Substitutions in a nanobody against a RelE/ParE family toxin

The site posed a problem of mixed chemistry: a binder had to cover hydrophobic side chains on helices and a neighbouring strand while accommodating the charged and polar groups among them. The target was a type II toxin-antitoxin system RelE/ParE family toxin from a Saprospiraceae bacterium, possibly a single domain of it, and the binder was a 118-residue nanobody (VHH). All structures and effects on binding were computed predictions, not measurements.

Target sequence: MEIRFAKTATFDLNNILEYHSNEWGEKAAVKFQSKLEHLMNLISSNSYLGVLENSWNRIYGILLIKNVRVYYRIRDEKLIIPALKTESLTKIPYTKASIKIKI

Starting nanobody: QVQLVESGGGLVQAGGSLRLSCAASRSDIIVKLMGWYRQAPGKQRELVADITIAGATNYADSVKGRFTIARDNAKNTAYLQMNSLKPEDTAVYYCNAKLLGSGNEELWGQGTQVTVSS

This is the structural model for those sequences.
Amino acid sequence: MEIRFAKTATFDLNNILEYHSNEWGEKAAVKFQSKLEHLMNLISSNSYLGVLENSWNRIYGILLIKNVRVYYRIRDEKLIIPALKTESLTKIPYTKASIKIKI
Amino acid sequence: QVQLVESGGGLVQAGGSLRLSCAASRSDIIVKLMGWYRQAPGKQRELVADITIAGATNYADSVKGRFTIARDNAKNTAYLQMNSLKPEDTAVYYCNAKLLGSGNEELWGQGTQVTVSS
């Protein structure tokens, strides 16, 4: 399944990677990247693993790690990632209701 | 669908410097690993340097201390700064990128000639 990231999701990922690298070192950031890759593969095999978070836009949410949630949608056999959000790290203005999927 | 757009390269005298660039043609993908391989005539393609999205770098022993790889994740672009060039660095340099989540989809650039004259 082809995977696409909205511009907002690439911004979120860069911020999270930078935070992990600054707080726990480069190896922790690489480990986070590996967990994200594994989760994307799981969703590609079973797109309903997440919880429906926004029924209007058909956006699912799933925990990647304790405090990081990945939002995704399936459209036209593509996995689309509009956002990644943290409870303690994020300065990101996105809310579930305001997330728009950009391709 | 996704292309690697390469720039830089050319002819330089020994001791000189060159900077290679490689950009993925789309911004809606995540490139988990970007780097360069090189191939001299009659030799096998060898890794020169690569860098993960998290910033972890890896260098061939023959280029350590002379070459520096960096990336700009917002632009899906990598840069290879090649300093103190030697004639043995003469090769075609191929950009390589591995994408996140597409079964480890791998992309290759068309290659950039680097020639170091004494």
């Amino acid at each position: 399944m082809e995977i696409r990231f909205a511009k907002t999701a690439t911004f979120d990922l860069n911020n999270i990677l930078e935070y992990h690298s600054n707080e726990w070192g480069e190896k922790a950031a690489v480990k986070f990247q590996s967990k994200l890759e594994h989760l994307m593969n799981l969703i590609s095999s079973n797109s309903y693993l997440g919880v429906l978070e926004n029924s209007w836009n058909r956006i699912y949410g799933i925990l990647l790690i304790k405090n990081v949630r990945v939002y995704y949608r399936i459209r036209d056999e593509k996995l689309i990632i509009p956002a990644l959000k943290t409870e303690s790290l994020t300065k990101i203005p996105y809310t579930k209701a305001s997330i728009k999927i950009k391709i | 669908q996704v292309q690697l757009v390469e720039s830089g390269g050319g002819l330089v005298q020994a001791g000189g410097s060159l900077r290679l660039s490689c950009a993925a043609s789309r911004s809606d993908i995540i490139v988990k690993l970007m780097g360069w391989y090189r191939q001299a005539p009659g030799k096998q393609r060898e890794l020169v340097a690569d860098i993960t999205i998290a910033g972890a770098t890896n260098y061939a022993d023959s280029v350590k201390g002379r070459f520096t790889i960096a990336r700009d994740n917002a632009k899906n672009t990598a840069y290879l700064q090649m300093n103190s060039l030697k004639p043995e660095d003469t090769a075609v340099y191929y950009c390589n990128a591995k994408l996140l989540g597409s079964g480890n989809e791998e992309l290759w650039g068309q290659g950039t000639q680097v020639t170091v004259s004494s």

Numbering was sequential along each chain and followed no antibody scheme. Each round was built on, and compared with, the best design so far, called the parent.

At the start, the binder's CDR1 lay against target R4, F5, T10 and L13, with binder K32 forming a salt bridge to target E37. CDR2 met target L17, E26, A29, V30 and Q33, and L100 in CDR3 rested against target F5, L36 and E37.

Round 1. According to the prediction, I53->L + G101->S + S102->G made the binder better at holding the target. In CDR2, isoleucine had lain against target L17 and Q33. Leucine kept those contacts, reached target L13 and formed a hydrogen bond from its backbone to Q33. In CDR3, position 101 still only grazed target I3 and N41, while position 102 extended its light contact from target M1 and I3 to N41 and S44. The clearest change was at 53, but this round could not apportion the credit. All three substitutions were carried forward.

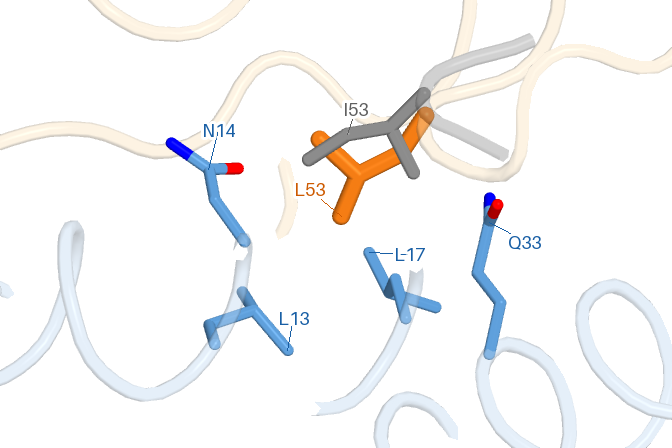
Binder I53->L beside target L13, N14, L17 and Q33, with the old side chain in gray, the new one in orange and target residues in blue. These views use one predicted model apiece and draw its polar contacts as dashes; a bond that most other predictions lack is treated as absent in the text.

Round 2. Carrying L100->W, the binder was predicted to be weaker than the parent. In CDR3, leucine had fitted against target F5, L36, E37 and M40. Tryptophan lost M40, and the backbones of binder K32 and L53 lost their hydrogen bonds to target Q33. The large, rigid indole probably did not fit the recess and disturbed the neighbouring loops. L100 was retained.

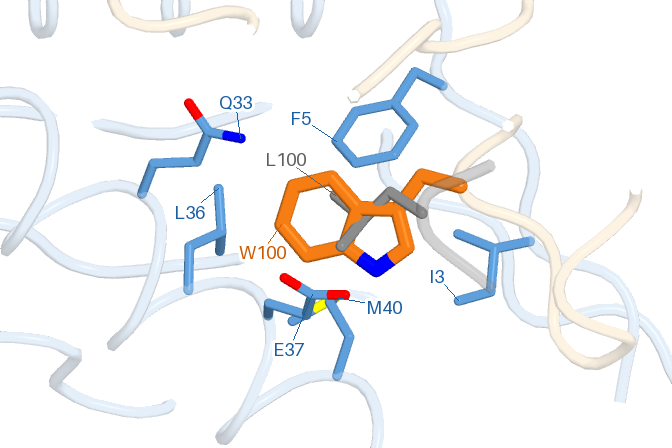
Binder L100->W among target F5, L36, E37 and M40.

Round 3. With L53->F engineered into the binder, the target was expected to find it an essentially unchanged partner. Phenylalanine kept the contacts with target L13 and L17 and the backbone hydrogen bond to Q33. It no longer packed against Q33, and binder A54 lost contact with target V30. This hydrophobic patch apparently had room for a ring but offered no net reward for it. The parent stood.

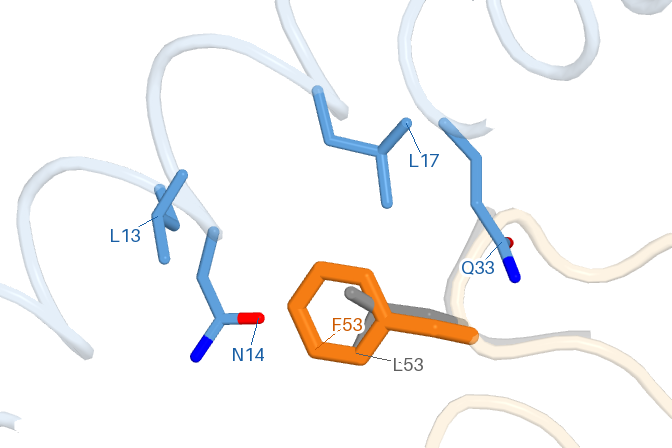
Binder L53->F near target L13, L17 and Q33.

Round 4. The I30->V variant's predicted engagement with the target intensified. This CDR1 residue, now one carbon smaller, still met target F5 and L13 but no longer T10, and binder N73 lost a hydrogen bond to target N14. These losses did not explain the gain, although a smaller side chain may have seated more easily. The variant became the parent.

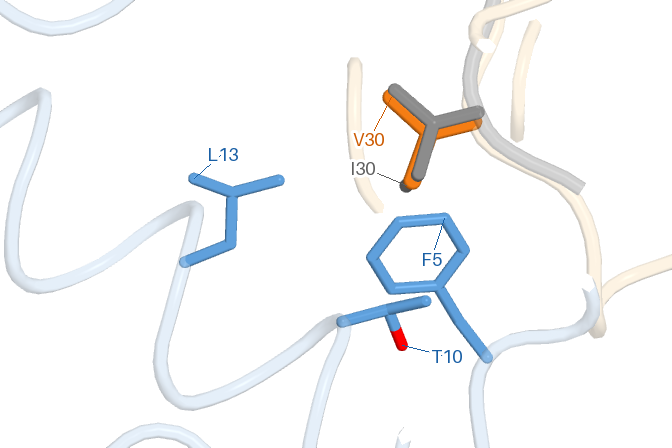
Binder I30->V beside target F5, T10 and L13.

Round 5. Within the binder, S27->T + T52->V + S101->R sharply decreased the predicted affinity. In the parent, all three residues had made only glancing contact: S27 in CDR1 with target F5 and T10, T52 in CDR2 with Q33, and S101 in CDR3 with M1, I3 and N41. The variant could not be placed reliably on the target, so there were no new contacts to read and no single substitution could be blamed. None was kept.

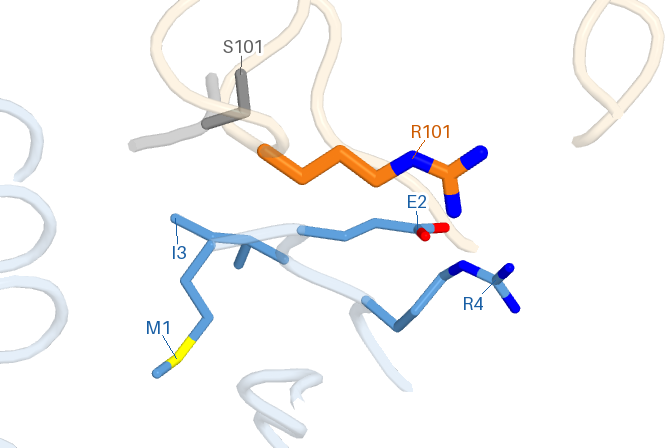
Binder S101->R near target M1, E2, I3 and R4, with the variant laid onto the parent's pose.

Round 6. The prediction was that D28->V made the binder far worse at holding the target. In CDR1, aspartate had formed a salt bridge with target R4 and a main-chain hydrogen bond with target F5. The valine variant had no trustworthy binding arrangement. Valine cannot pair with an arginine's charge, so losing the salt bridge was a plausible cause. D28 stayed.

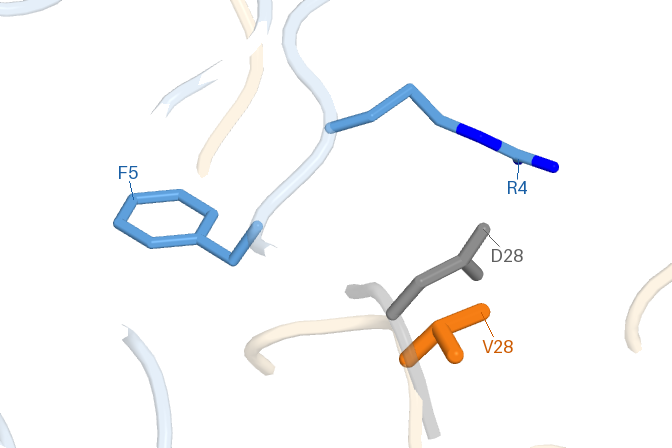
Binder D28->V beside target R4 and F5.

Round 7. Carrying L53->I, the binder was computed to be weaker than the parent. The restored isoleucine met target L17 and Q33 but lost L13 and the backbone hydrogen bond to Q33. Binder A54 also lost its packing against Q33, and binder G102 a main-chain hydrogen bond with target M1, although binder N73 regained its bond to target N14. This reversal isolated one part of round 1 and supported a contribution from leucine. Branching one carbon farther from the backbone probably suited the patch better. L53 was retained.

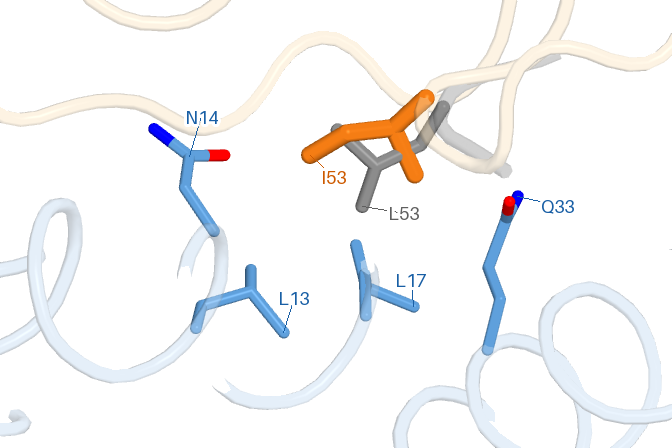
Binder L53->I near target L13, L17 and Q33.

Round 8. With S101->R engineered into the binder, the target was predicted to find it a much looser partner. Serine had only brushed target M1, I3 and N41. Arginine lay against target E2 and formed a salt bridge with it, but binder G102 lost its main-chain bond with M1. The long side chain may have pulled CDR3 out of register with the target's N-terminus, at a cost the ion pair did not repay. Arginine alone could therefore have accounted for round 5, though that did not clear the other substitutions made there. The parent was unchanged.

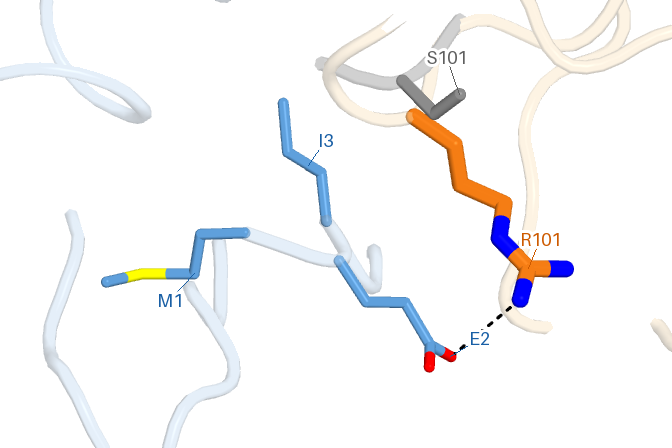
Binder S101->R beside target M1, E2 and I3.

Round 9. The D28->T + S101->D variant's engagement with the target faded in the prediction. Threonine kept the main-chain bond with target F5 but lost the salt bridge to R4. D101 gained a main-chain bond with target I3, while binder G102 lost its own with M1. Removing the charge at 28 was a likely cost, in line with round 6, but the two effects could not be separated. Neither substitution was kept.

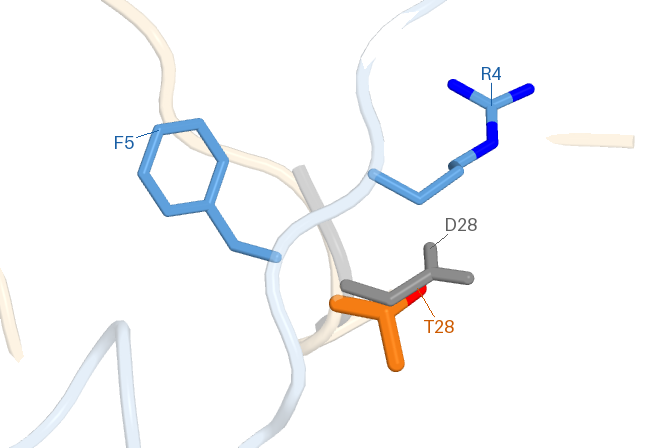
Binder D28->T beside target R4 and F5.

Round 10. Within the binder, L53->N + L100->I decreased the modelled affinity. N53 hydrogen-bonded to target N14 and still touched L17, but gave up L13 and Q33. I100 met target L13 and Q33 in place of F5, L36, E37 and M40. Binder K32 and A54 lost their backbone bonds to Q33, and A54 its packing there. Either the polar amide on a hydrophobic patch or the altered branching at 100 could have been responsible. Both leucines stayed.

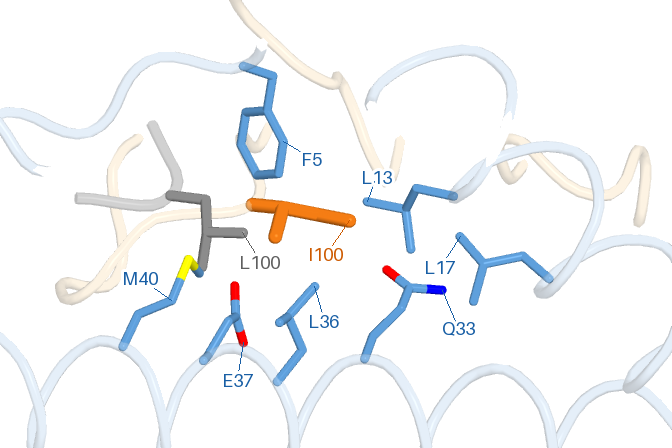
Binder L100->I among target F5, L13, Q33, L36, E37 and M40.

Round 11. According to the prediction, T52->I made the binder better at holding the target. Threonine had only skimmed target Q33, whereas isoleucine packed against both V30 and Q33 on the target helix. Binder L53 lost its packing against Q33, and binder G102 its bond with target M1. Replacing a hydroxyl with a longer hydrocarbon branch probably buried enough nonpolar surface to outweigh those losses. I52 was carried forward.

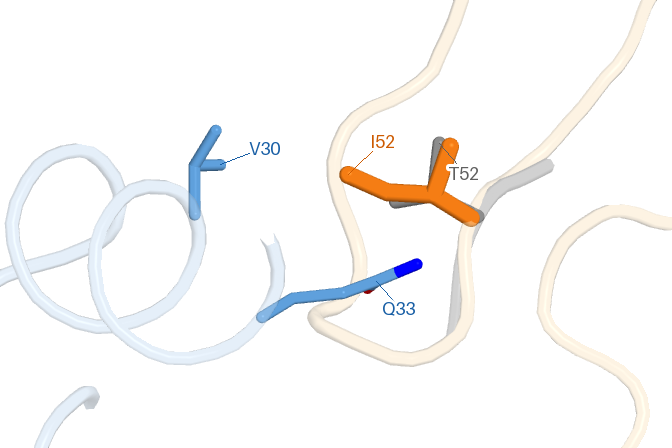
Binder T52->I beside target V30 and Q33.

Round 12. Carrying V31->L + N104->D, the binder was predicted to be stronger than the parent. Neither position 31 in CDR1 nor position 104 in CDR3 touched the target consistently, before or after. The contacts gave no explanation, and an effect on loop shape or overall charge remained conjecture. Both substitutions entered the parent.

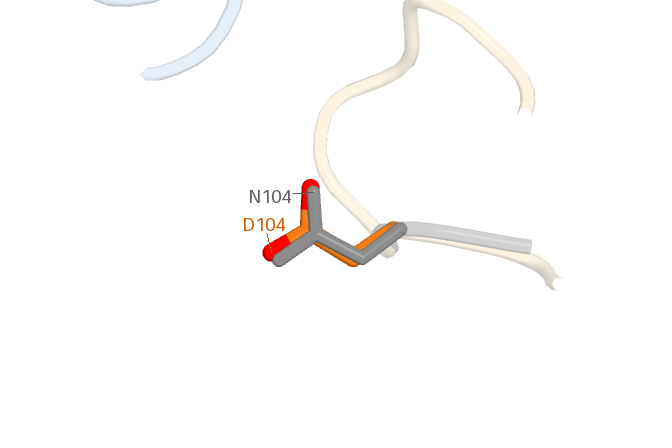
Binder N104->D, with no target residue close enough to be drawn.

Round 13. With G102->P engineered into the binder, the target was expected to find it much the same partner. Glycine had lightly touched target M1, I3, N41 and S44. The proline ring sat more firmly against I3 and S44, but binder L53 lost contact with target L13. The gain and loss may have cancelled. G102 was retained.

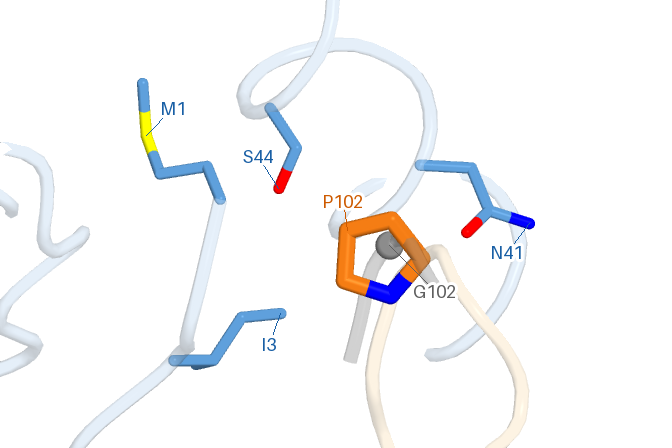
Binder G102->P near target M1, I3, N41 and S44.

Round 14. The E105->P variant's computed engagement with the target intensified. Neither residue at this CDR3 position made lasting contact with the target. Nearby, however, binder S101 gained a hydrogen bond to the backbone of target I3, and binder G102 recovered its main-chain bond with M1. Proline restricts backbone rotation and may have held the loop in a shape suited to the target's N-terminus. The variant became the parent.

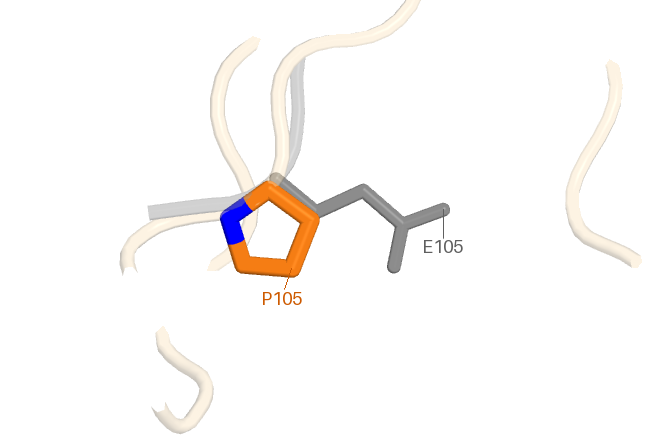
Binder E105->P, with no target residue near enough to be shown.

Round 15. Within the binder, A56->P greatly decreased the predicted affinity. In CDR2, alanine had rested against target E26, and proline added contact with target V30. Binder R26 gained a salt bridge with target E2, and binder L53 regained packing against Q33. However, binder I52 lost target Q33, L53 lost L13, and L100 lost F5. Here proline's constraint probably distorted the loop and unsettled the central hydrophobic contacts. A56 stayed.

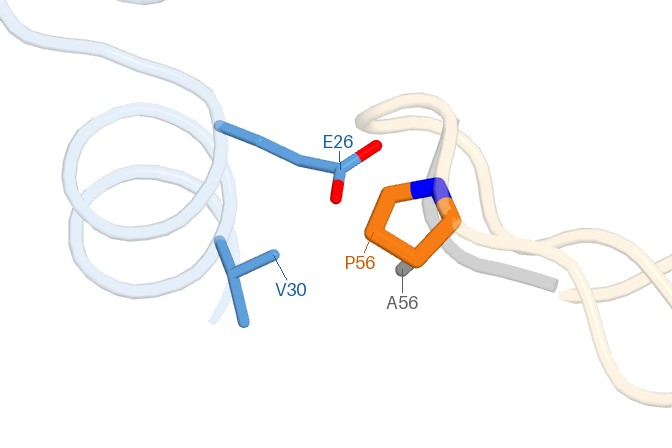
Binder A56->P beside target E26 and V30.

Round 16. In the prediction, L53->S left the binder far worse at holding the target. Serine hydrogen-bonded to target Q33 but lost leucine's contacts with L13 and L17, and the binder shifted on the target. Binder K32 lost its backbone bond to Q33 and its packing against E37, while binder I52 lost target V30. A small polar residue apparently could not cover the patch that leucine and phenylalanine had filled. The parent stood.

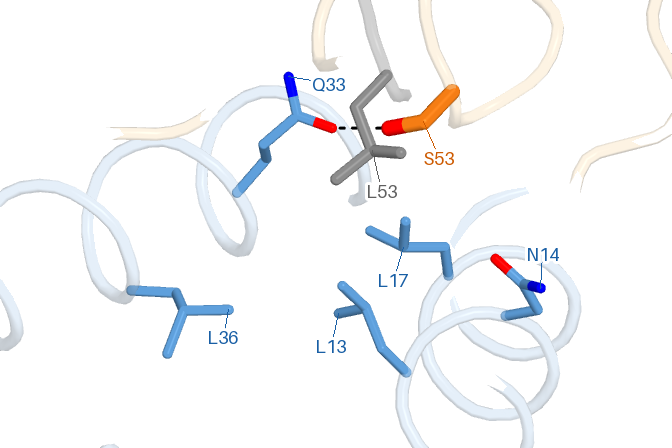
Binder L53->S near target L13, L17 and Q33.

Round 17. Carrying D28->V, now in a later parent than in round 6, the binder was predicted to be weaker. This time the complex could be interpreted: valine preserved the main-chain bond with target F5 but lost the salt bridge to R4. That supported the inference that the carboxylate mattered in its own right. The milder penalty may have reflected better support from the rest of the interface. D28 was retained.

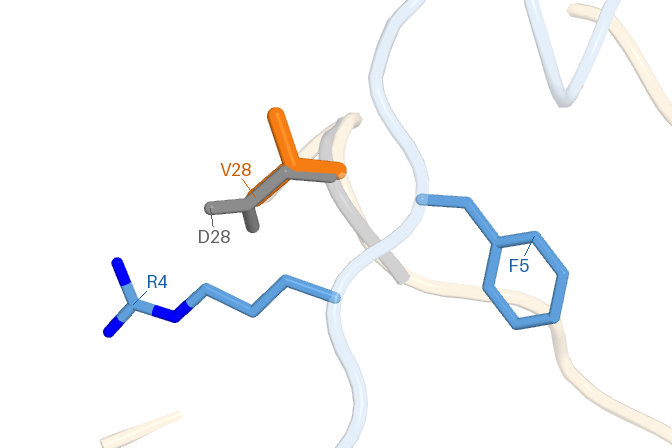
Binder D28->V near target R4 and F5.

The best design overall came from round 14 and carried I30->V + V31->L + T52->I + I53->L + G101->S + S102->G + N104->D + E105->P. It was predicted to bind far better than the starting nanobody, with a confidently modelled interface.

Final nanobody: QVQLVESGGGLVQAGGSLRLSCAASRSDIVLKLMGWYRQAPGKQRELVADIILAGATNYADSVKGRFTIARDNAKNTAYLQMNSLKPEDTAVYYCNAKLLSGGDPELWGQGTQVTVSS

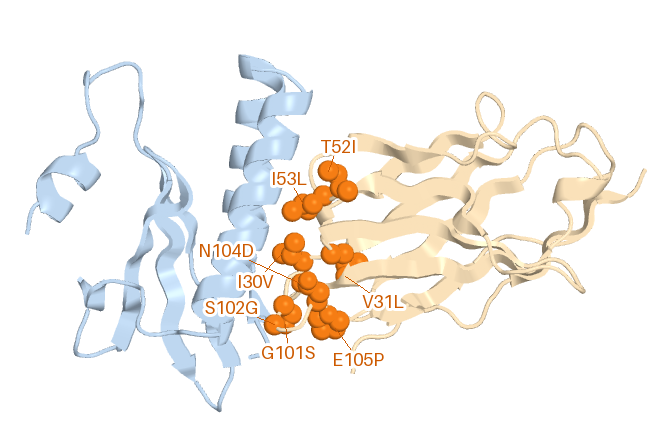
The whole final complex, with the target in pale blue, the binder in pale orange and side chains that differ from the start as orange spheres.

The predictions favored a hydrophobic centre with closely matched shapes. On the binder, this meant leucine at 53 over target L13 and L17 (phenylalanine did about as well), leucine at 100 against target F5, L36, E37 and M40, isoleucine at 52 against target V30 and Q33, and valine at 30 against target F5 and L13.

Around that centre, they favored an acidic residue at binder 28 opposite target R4. The best design also kept the salt bridge from binder K32 to target E37, though K32 was never varied, and hydrogen bonds from the backbones of binder K32, L53 and A54 to target Q33. In CDR3, binder S101 and G102 bonded to the target's N-terminal backbone, apparently helped by proline at 105.

The predictions disfavored serine or isoleucine at binder 53, tryptophan at 100, arginine at 101, proline at 56 and loss of the charge at 28. A new salt bridge or hydrogen bond was not enough when it came at the expense of the central packing or the fit of the loops.